# Shaping a minibinder along a coiled-coil helix

The starting design is a 92-residue minibinder that lays two helices against a coiled coil domain-containing protein from Chromatiaceae. Every structure here is predicted, and every binding outcome is computed rather than measured.

Target sequence: MSTRDEYLASMKLQIDEWTTEIDAMEARADAVQPNARAEFQSQLAGLRAQRDNSENKLEEVRSASDGAWQRVKGEADNLWTAFKDSAAAFRAHYK

Starting binder: SALRRLARRMMRRLRGRFRRIVEGFERNLAEASTEEQKAIERKVARIALRGLIRRTKEYLGPVIAELGDPRERAEYEAFVRRIEEEDRRVAQ

Structure prediction before any mutation:
Amino acid sequence: MSTRDEYLASMKLQIDEWTTEIDAMEARADAVQPNARAEFQSQLAGLRAQRDNSENKLEEVRSASDGAWQRVKGEADNLWTAFKDSAAAFRAHYK
Amino acid sequence: SALRRLARRMMRRLRGRFRRIVEGFERNLAEASTEEQKAIERKVARIALRGLIRRTKEYLGPVIAELGDPRERAEYEAFVRRIEEEDRRVAQ
Repeated sequence: MSTRDEYLASMKLQIDEWTTEIDAMEARADAVQPNARAEFQSQLAGLRAQRDNSENKLEEVRSASDGAWQRVKGEADNLWTAFKDSAAAFRAHYK
Repeated sequence: SALRRLARRMMRRLRGRFRRIVEGFERNLAEASTEEQKAIERKVARIALRGLIRRTKEYLGPVIAELGDPRERAEYEAFVRRIEEEDRRVAQ
């Protein structure tokens, strides 16, 4: 098993974990005050889009040449970090 | 081996997630003051536990199968059963 394969497997697991976390966040929408629900759902959709961007970048890592994949990995790591920061901010805002 | 190292890393991550789900659920349920809040906490926990079962089977399962070690397979099967038991308990 290559270093790229290990990275892909670990990142796929992490992205899928956060897919479930986003679904769990959505289940709490009924606890949000009615006048804040539209913004809650809008921000959650933004989180889903950022997760999708990370997933798409991970596919670029998978398909990259042997000489290029670590650069693409760096891009994937940056997107993933930005996603996790956004998710943390979302949690802090909605408790 | 690289495969065994991956299996152990995945198992540690999934077990850590399981512990956090259970502990979070117990805390949030104990702090819930209405039946409506408790129902939300049960729904959230079940989403998390079912996701964990799916991820454990989808990502760790194939690695355990490829590794071919009976001890690792037994640990994997016991872990899946434990998550499934917790999902049923939360549903009560």

Binder helix 1 packs against target M1, A9 and Q14, while its R5, R13 and R17 form salt bridges with target E6, E17 and E21, respectively. On binder helix 2, I40, K43, V44 and I47 cover the target from D23 to A31, and R55 and Y59 sit over target L13 and D16. The target surface thus mixes acidic side chains with small nonpolar patches.

Each round makes one or more swaps in the incumbent, the best binder so far.

## Helix 1 and the acidic stretch

Round 1 tries R17Q, and what happens to predicted binding is that it goes up. The arginine's salt bridge with target E21 gives way to glutamine packing against target E17. Target D16 also gains a salt bridge and a backbone hydrogen bond from binder R55, while losing its hydrogen bond to binder Y59, so the benefit may be partly indirect. R17Q carries forward.

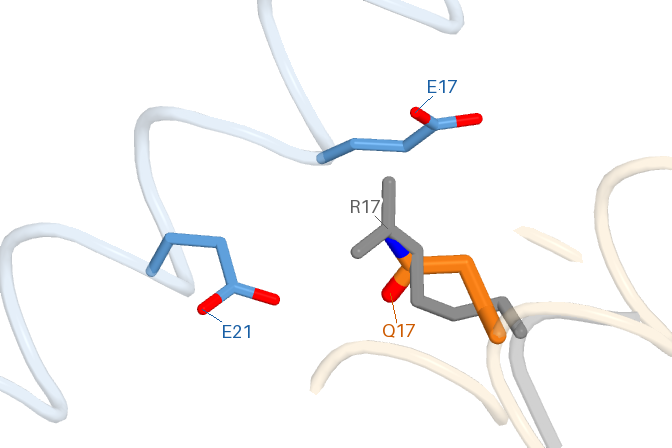
R17Q beside target E17 and E21, with the old side chain gray, the new one orange and target residues blue. Throughout, dashed lines are the polar contacts of just the one model drawn; only those that persist from model to model count as bonds in the text.

Given R13Q+V44A in round 2, the binder is predicted to bind better. Q13 gives up the salt bridge to target E17, but hydrogen-bonds to the side chain and backbone of target S10 and rests against target L13. The smaller A44 contacts target A24 instead of R28. Either swap could be responsible, and both join the incumbent.

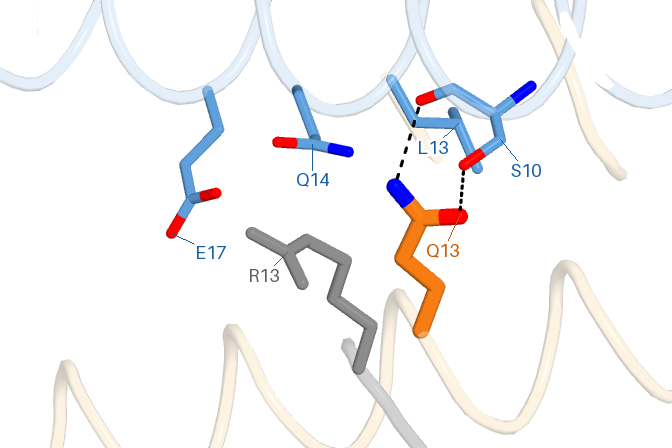
R13Q with target S10, L13, Q14 and E17.

## The flanks near target S10 and R28

Introducing R9H+A44T in round 3 lowers predicted affinity. H9 loses the salt bridge with target E6. T44 adds contact with target R28, but binder I40 slips off target D30 and A31. The two effects cannot be separated, and the incumbent stays.

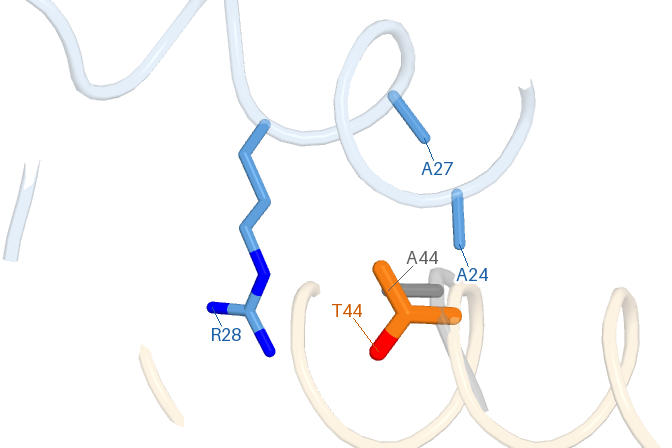
A44T with target A24, A27 and R28.

Incorporating Q13F+A44V in round 4 is expected to reduce affinity. Phenylalanine lies against target L13 and Q14 but cannot make glutamine's hydrogen bonds, and valine shifts from target A24 to R28. Valine and threonine both branch close to the backbone, which may suit this helical position poorly, though neither is tested alone. The pair is dropped.

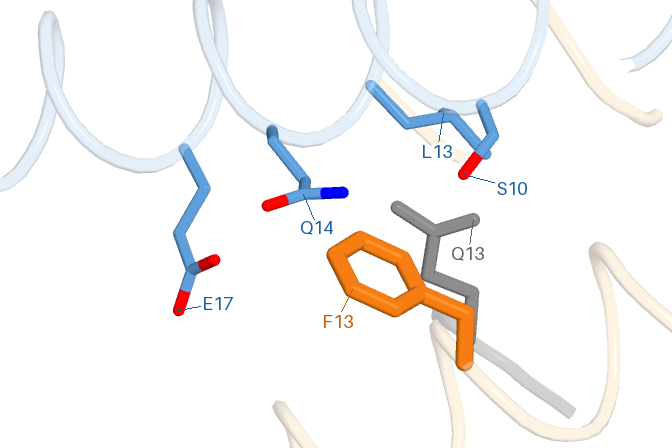
Q13F with target S10, L13, Q14 and E17.

If you make I40K in round 5, modelled binding goes down. Isoleucine covers target R28, D30 and A31, whereas lysine keeps only D30. Lost packing is a plausible cause, and a positive charge near target R28 may add to it. I40 stays.

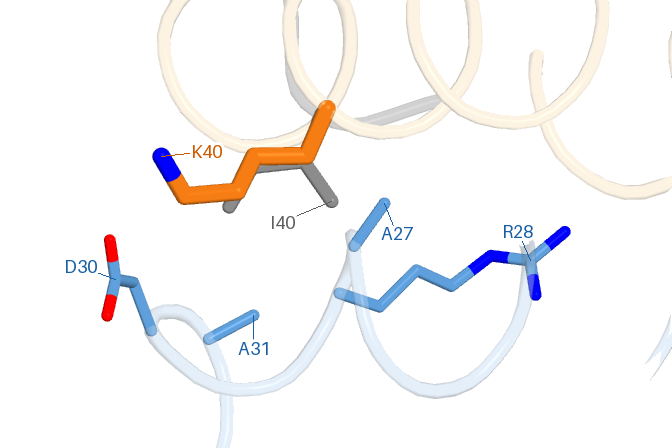
I40K with target A27, R28, D30 and A31.

## Helix 2 along target D16 to R28

Round 6 tries E41Q+R55N, and predicted binding falls sharply. Q41 replaces a salt bridge to target R28 with a hydrogen bond. N55 still hydrogen-bonds to target T20 and the D16 backbone, but loses the D16 salt bridge and the packing against target L13 and E17. Lost charge pairing and shorter reach probably both matter. Neither swap is kept.

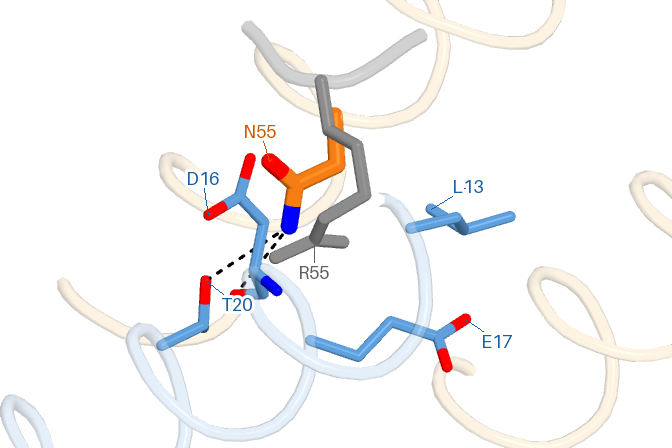
R55N with target L13, D16, E17 and T20.

Given A44M in round 7, the binder is expected to bind about as before. Methionine keeps target A24 and reaches R28, while binder I40 loses target D30. There seems to be room for a flexible side chain, but no reward, so A44 remains.

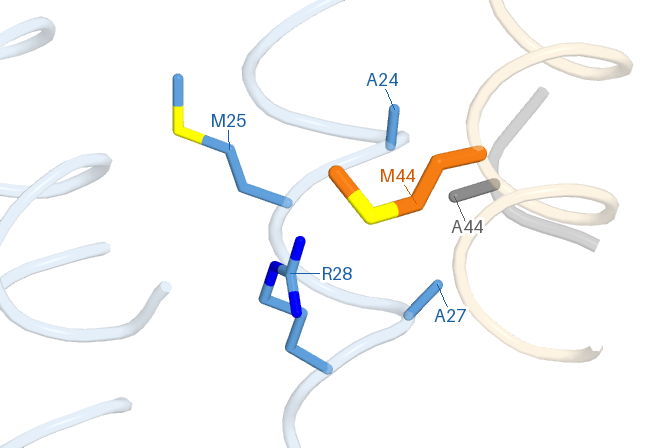
A44M with target A24, M25, A27 and R28.

Introducing R9M+A48L in round 8 raises predicted affinity. A48 only grazes target E21, whereas leucine settles against target T20, E21 and A24. M9 surrenders the salt bridge to target E6 and makes little contact. Filling space at position 48 is the likelier explanation, although the pair does not isolate it. Both swaps enter the incumbent.

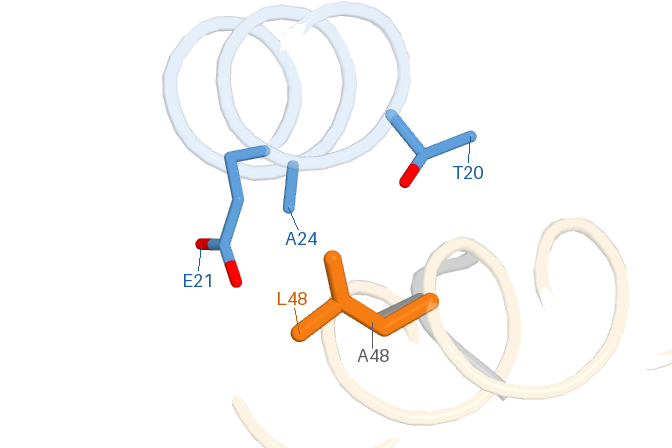
A48L with target T20, E21 and A24.

## The middle of the site, from target L13 to A24

Incorporating Q17M+L48A in round 9 greatly reduces computed affinity. Methionine still touches target E17 but loses the hydrogen bonds to it and to the target L13 backbone. Alanine largely vacates leucine's patch, and binder R55 loses part of its hold as well. These losses probably add up, and the incumbent stands.

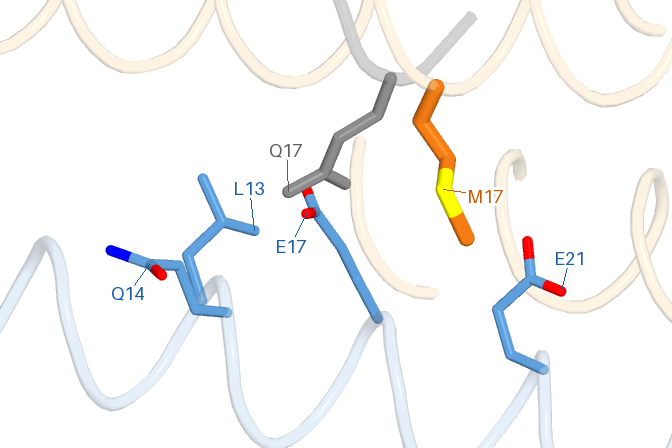
Q17M with target L13, Q14, E17 and E21.

If you make Q13H+Q17K in round 10, predicted binding goes down. H13 hydrogen-bonds to target E17 and K17 pairs with target E21, but both glutamines' hydrogen bonds disappear, as does the salt bridge from binder R20 to target E17. As with the original arginine, a positive residue at 17 appears to offer less than glutamine. Both glutamines stay.

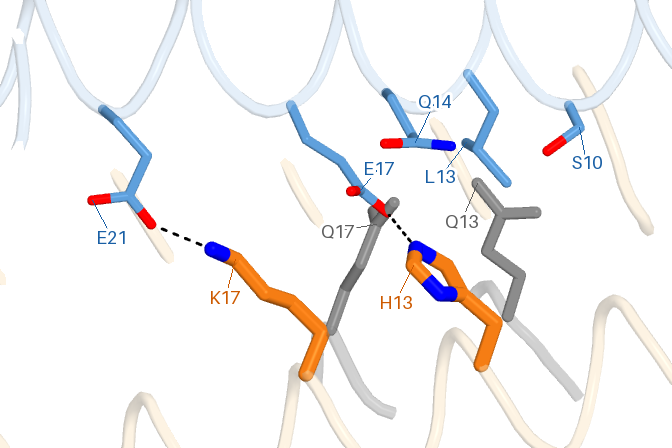
Q13H+Q17K with target S10, L13, Q14, E17 and E21.

Round 11 tries L48F+Y59F, and what happens to modelled binding is that it drops. Each phenylalanine touches the same target residues as its predecessor, so those contacts do not explain the result. Farther along, binder I40 and K43 lose target R28 and A27, respectively, perhaps reflecting a disturbed fit. The pair is set aside.

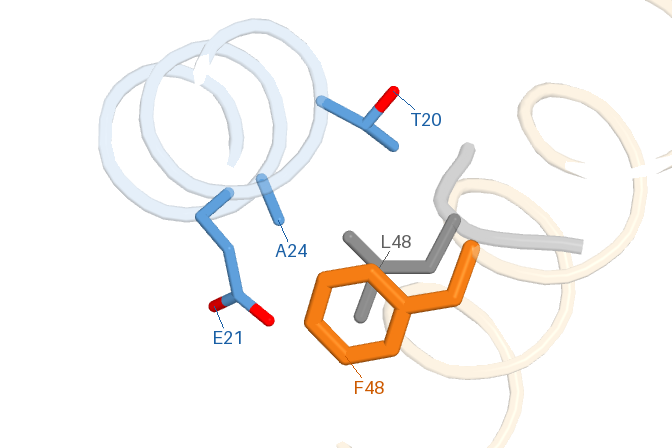
L48F with target T20, E21 and A24.

Given M9Y+L48K in round 12, the binder is predicted to bind worse. Y9 hydrogen-bonds to target S10 while binder Q13 loses its bonds there, suggesting competition for one partner. K48 gains a salt bridge with target E21 but stops covering target T20. The incumbent is unchanged.

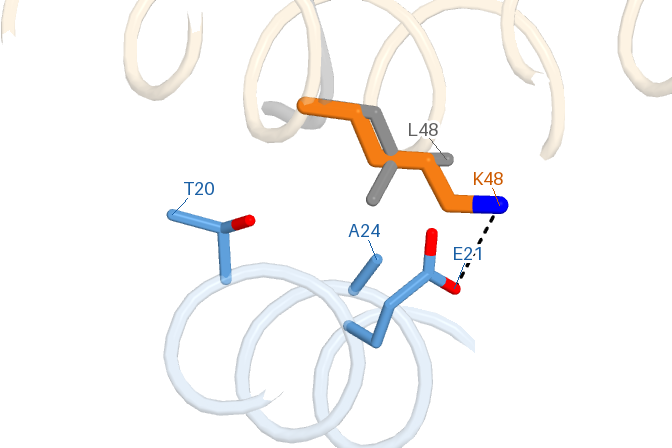
L48K with target T20, E21 and A24.

## The patch around target A24 and R28

Introducing I40Q+A44E in round 13 keeps predicted affinity about level. Q40 leaves target A31, but stays against R28 and hydrogen-bonds to the A27 backbone. E44 packs against target A24 and R28 and forms a salt bridge with the latter. Gains and losses may cancel, and the swaps are not adopted.

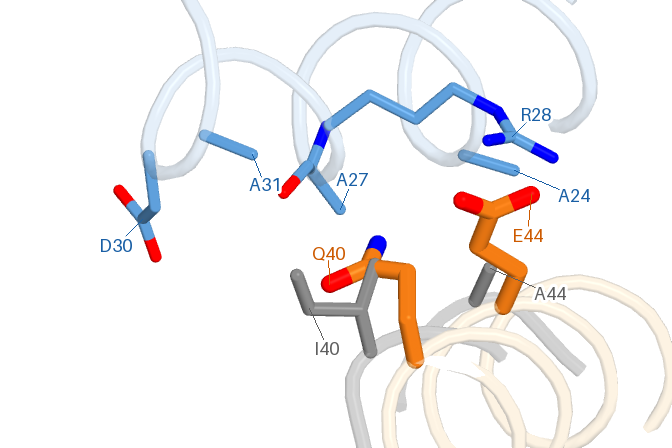
I40Q+A44E with target A24, A27, R28, D30 and A31.

Incorporating M10F+L48R in round 14 is not expected to alter affinity much. F10 adds target A9 to its contact with L13. R48 pairs with target E21, but leaves T20 and approaches the like charge of target R91, while binder Q17 loses its hydrogen bonds. This looks like an even trade, and the incumbent remains.

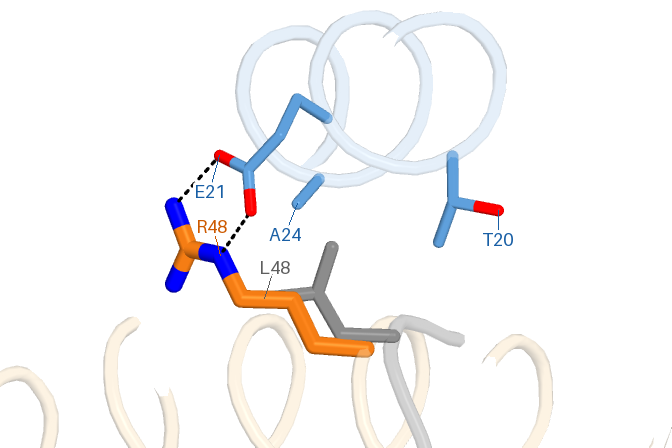
L48R with target T20, E21 and A24.

## Either side of target L13

If you make L3I+Q13M in round 15, computed binding stays roughly put. Position 3 only brushes target M1 with either side chain. M13 forgoes the hydrogen bonds but lies along target S10, L13 and Q14, suggesting that packing can stand in for them here. Neither swap carries forward.

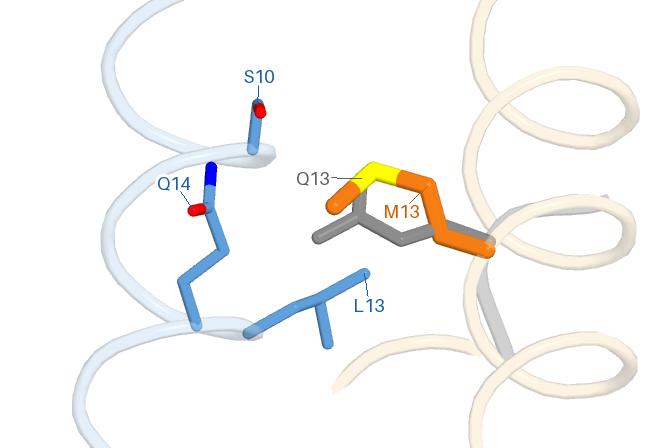
Q13M with target S10, L13 and Q14.

Round 16 tries R55M+Y59F, and predicted binding drops steeply. Methionine still touches target D16 and E17, but has none of arginine's hydrogen bonds or charge pairing and no longer reaches target L13. F59 loses target K12, and the binder shifts on the target. Together with round 6, this points to R55 as an anchor, although both rounds include a second swap. The incumbent holds.

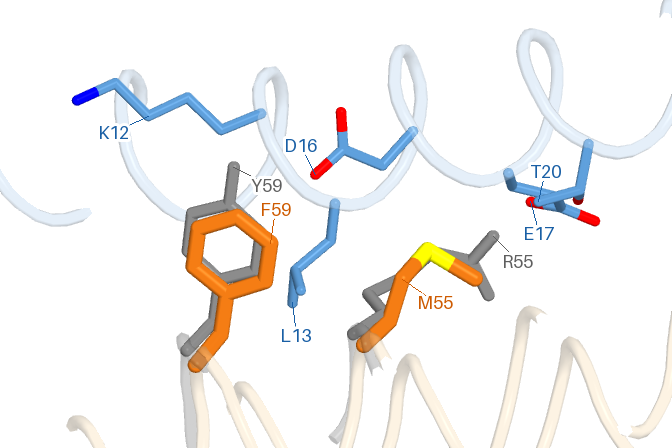
R55M+Y59F with target K12, L13, D16, E17 and T20.

## The whole interface

The best design is the one from round 8, carrying R9M+R13Q+R17Q+V44A+A48L. It is predicted to bind far better than the start, and its interface is modelled with confidence.

Final binder: SALRRLARMMMRQLRGQFRRIVEGFERNLAEASTEEQKAIERKAARILLRGLIRRTKEYLGPVIAELGDPRERAEYEAFVRRIEEEDRRVAQ

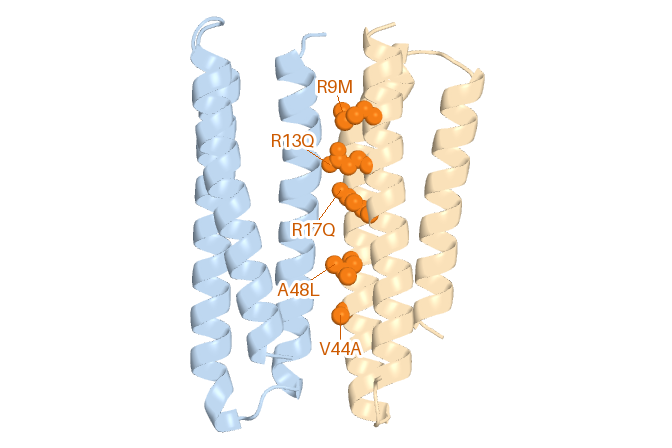
The final complex, with the target pale blue, the binder pale orange and side chains that differ from the start as orange spheres.

The predictions favor a binder that combines close packing with well-placed polar groups. On helix 2, that means arginine at 55 to engage target D16 and T20, leucine at 48 to cover target T20, E21 and A24, and isoleucine at 40 against target R28 and A31. Binder E41 and Y59 are worth keeping, though they are only changed in pairs. On helix 1, glutamine is favored at 17, facing target L13 and E17, while either glutamine or methionine serves at 13. Position 44 accepts alanine or methionine, and glutamate alongside Q40.

The predictions argue against lysine at 40 and arginine at 17. Paired swaps also caution against replacing R55, against lysine at 17, rings at 13, valine or threonine at 44, and alanine, phenylalanine or lysine at 48. Although this target face is acidic, extra positive charge is no dependable route to better predicted binding: the best design has shed three of its starting arginines.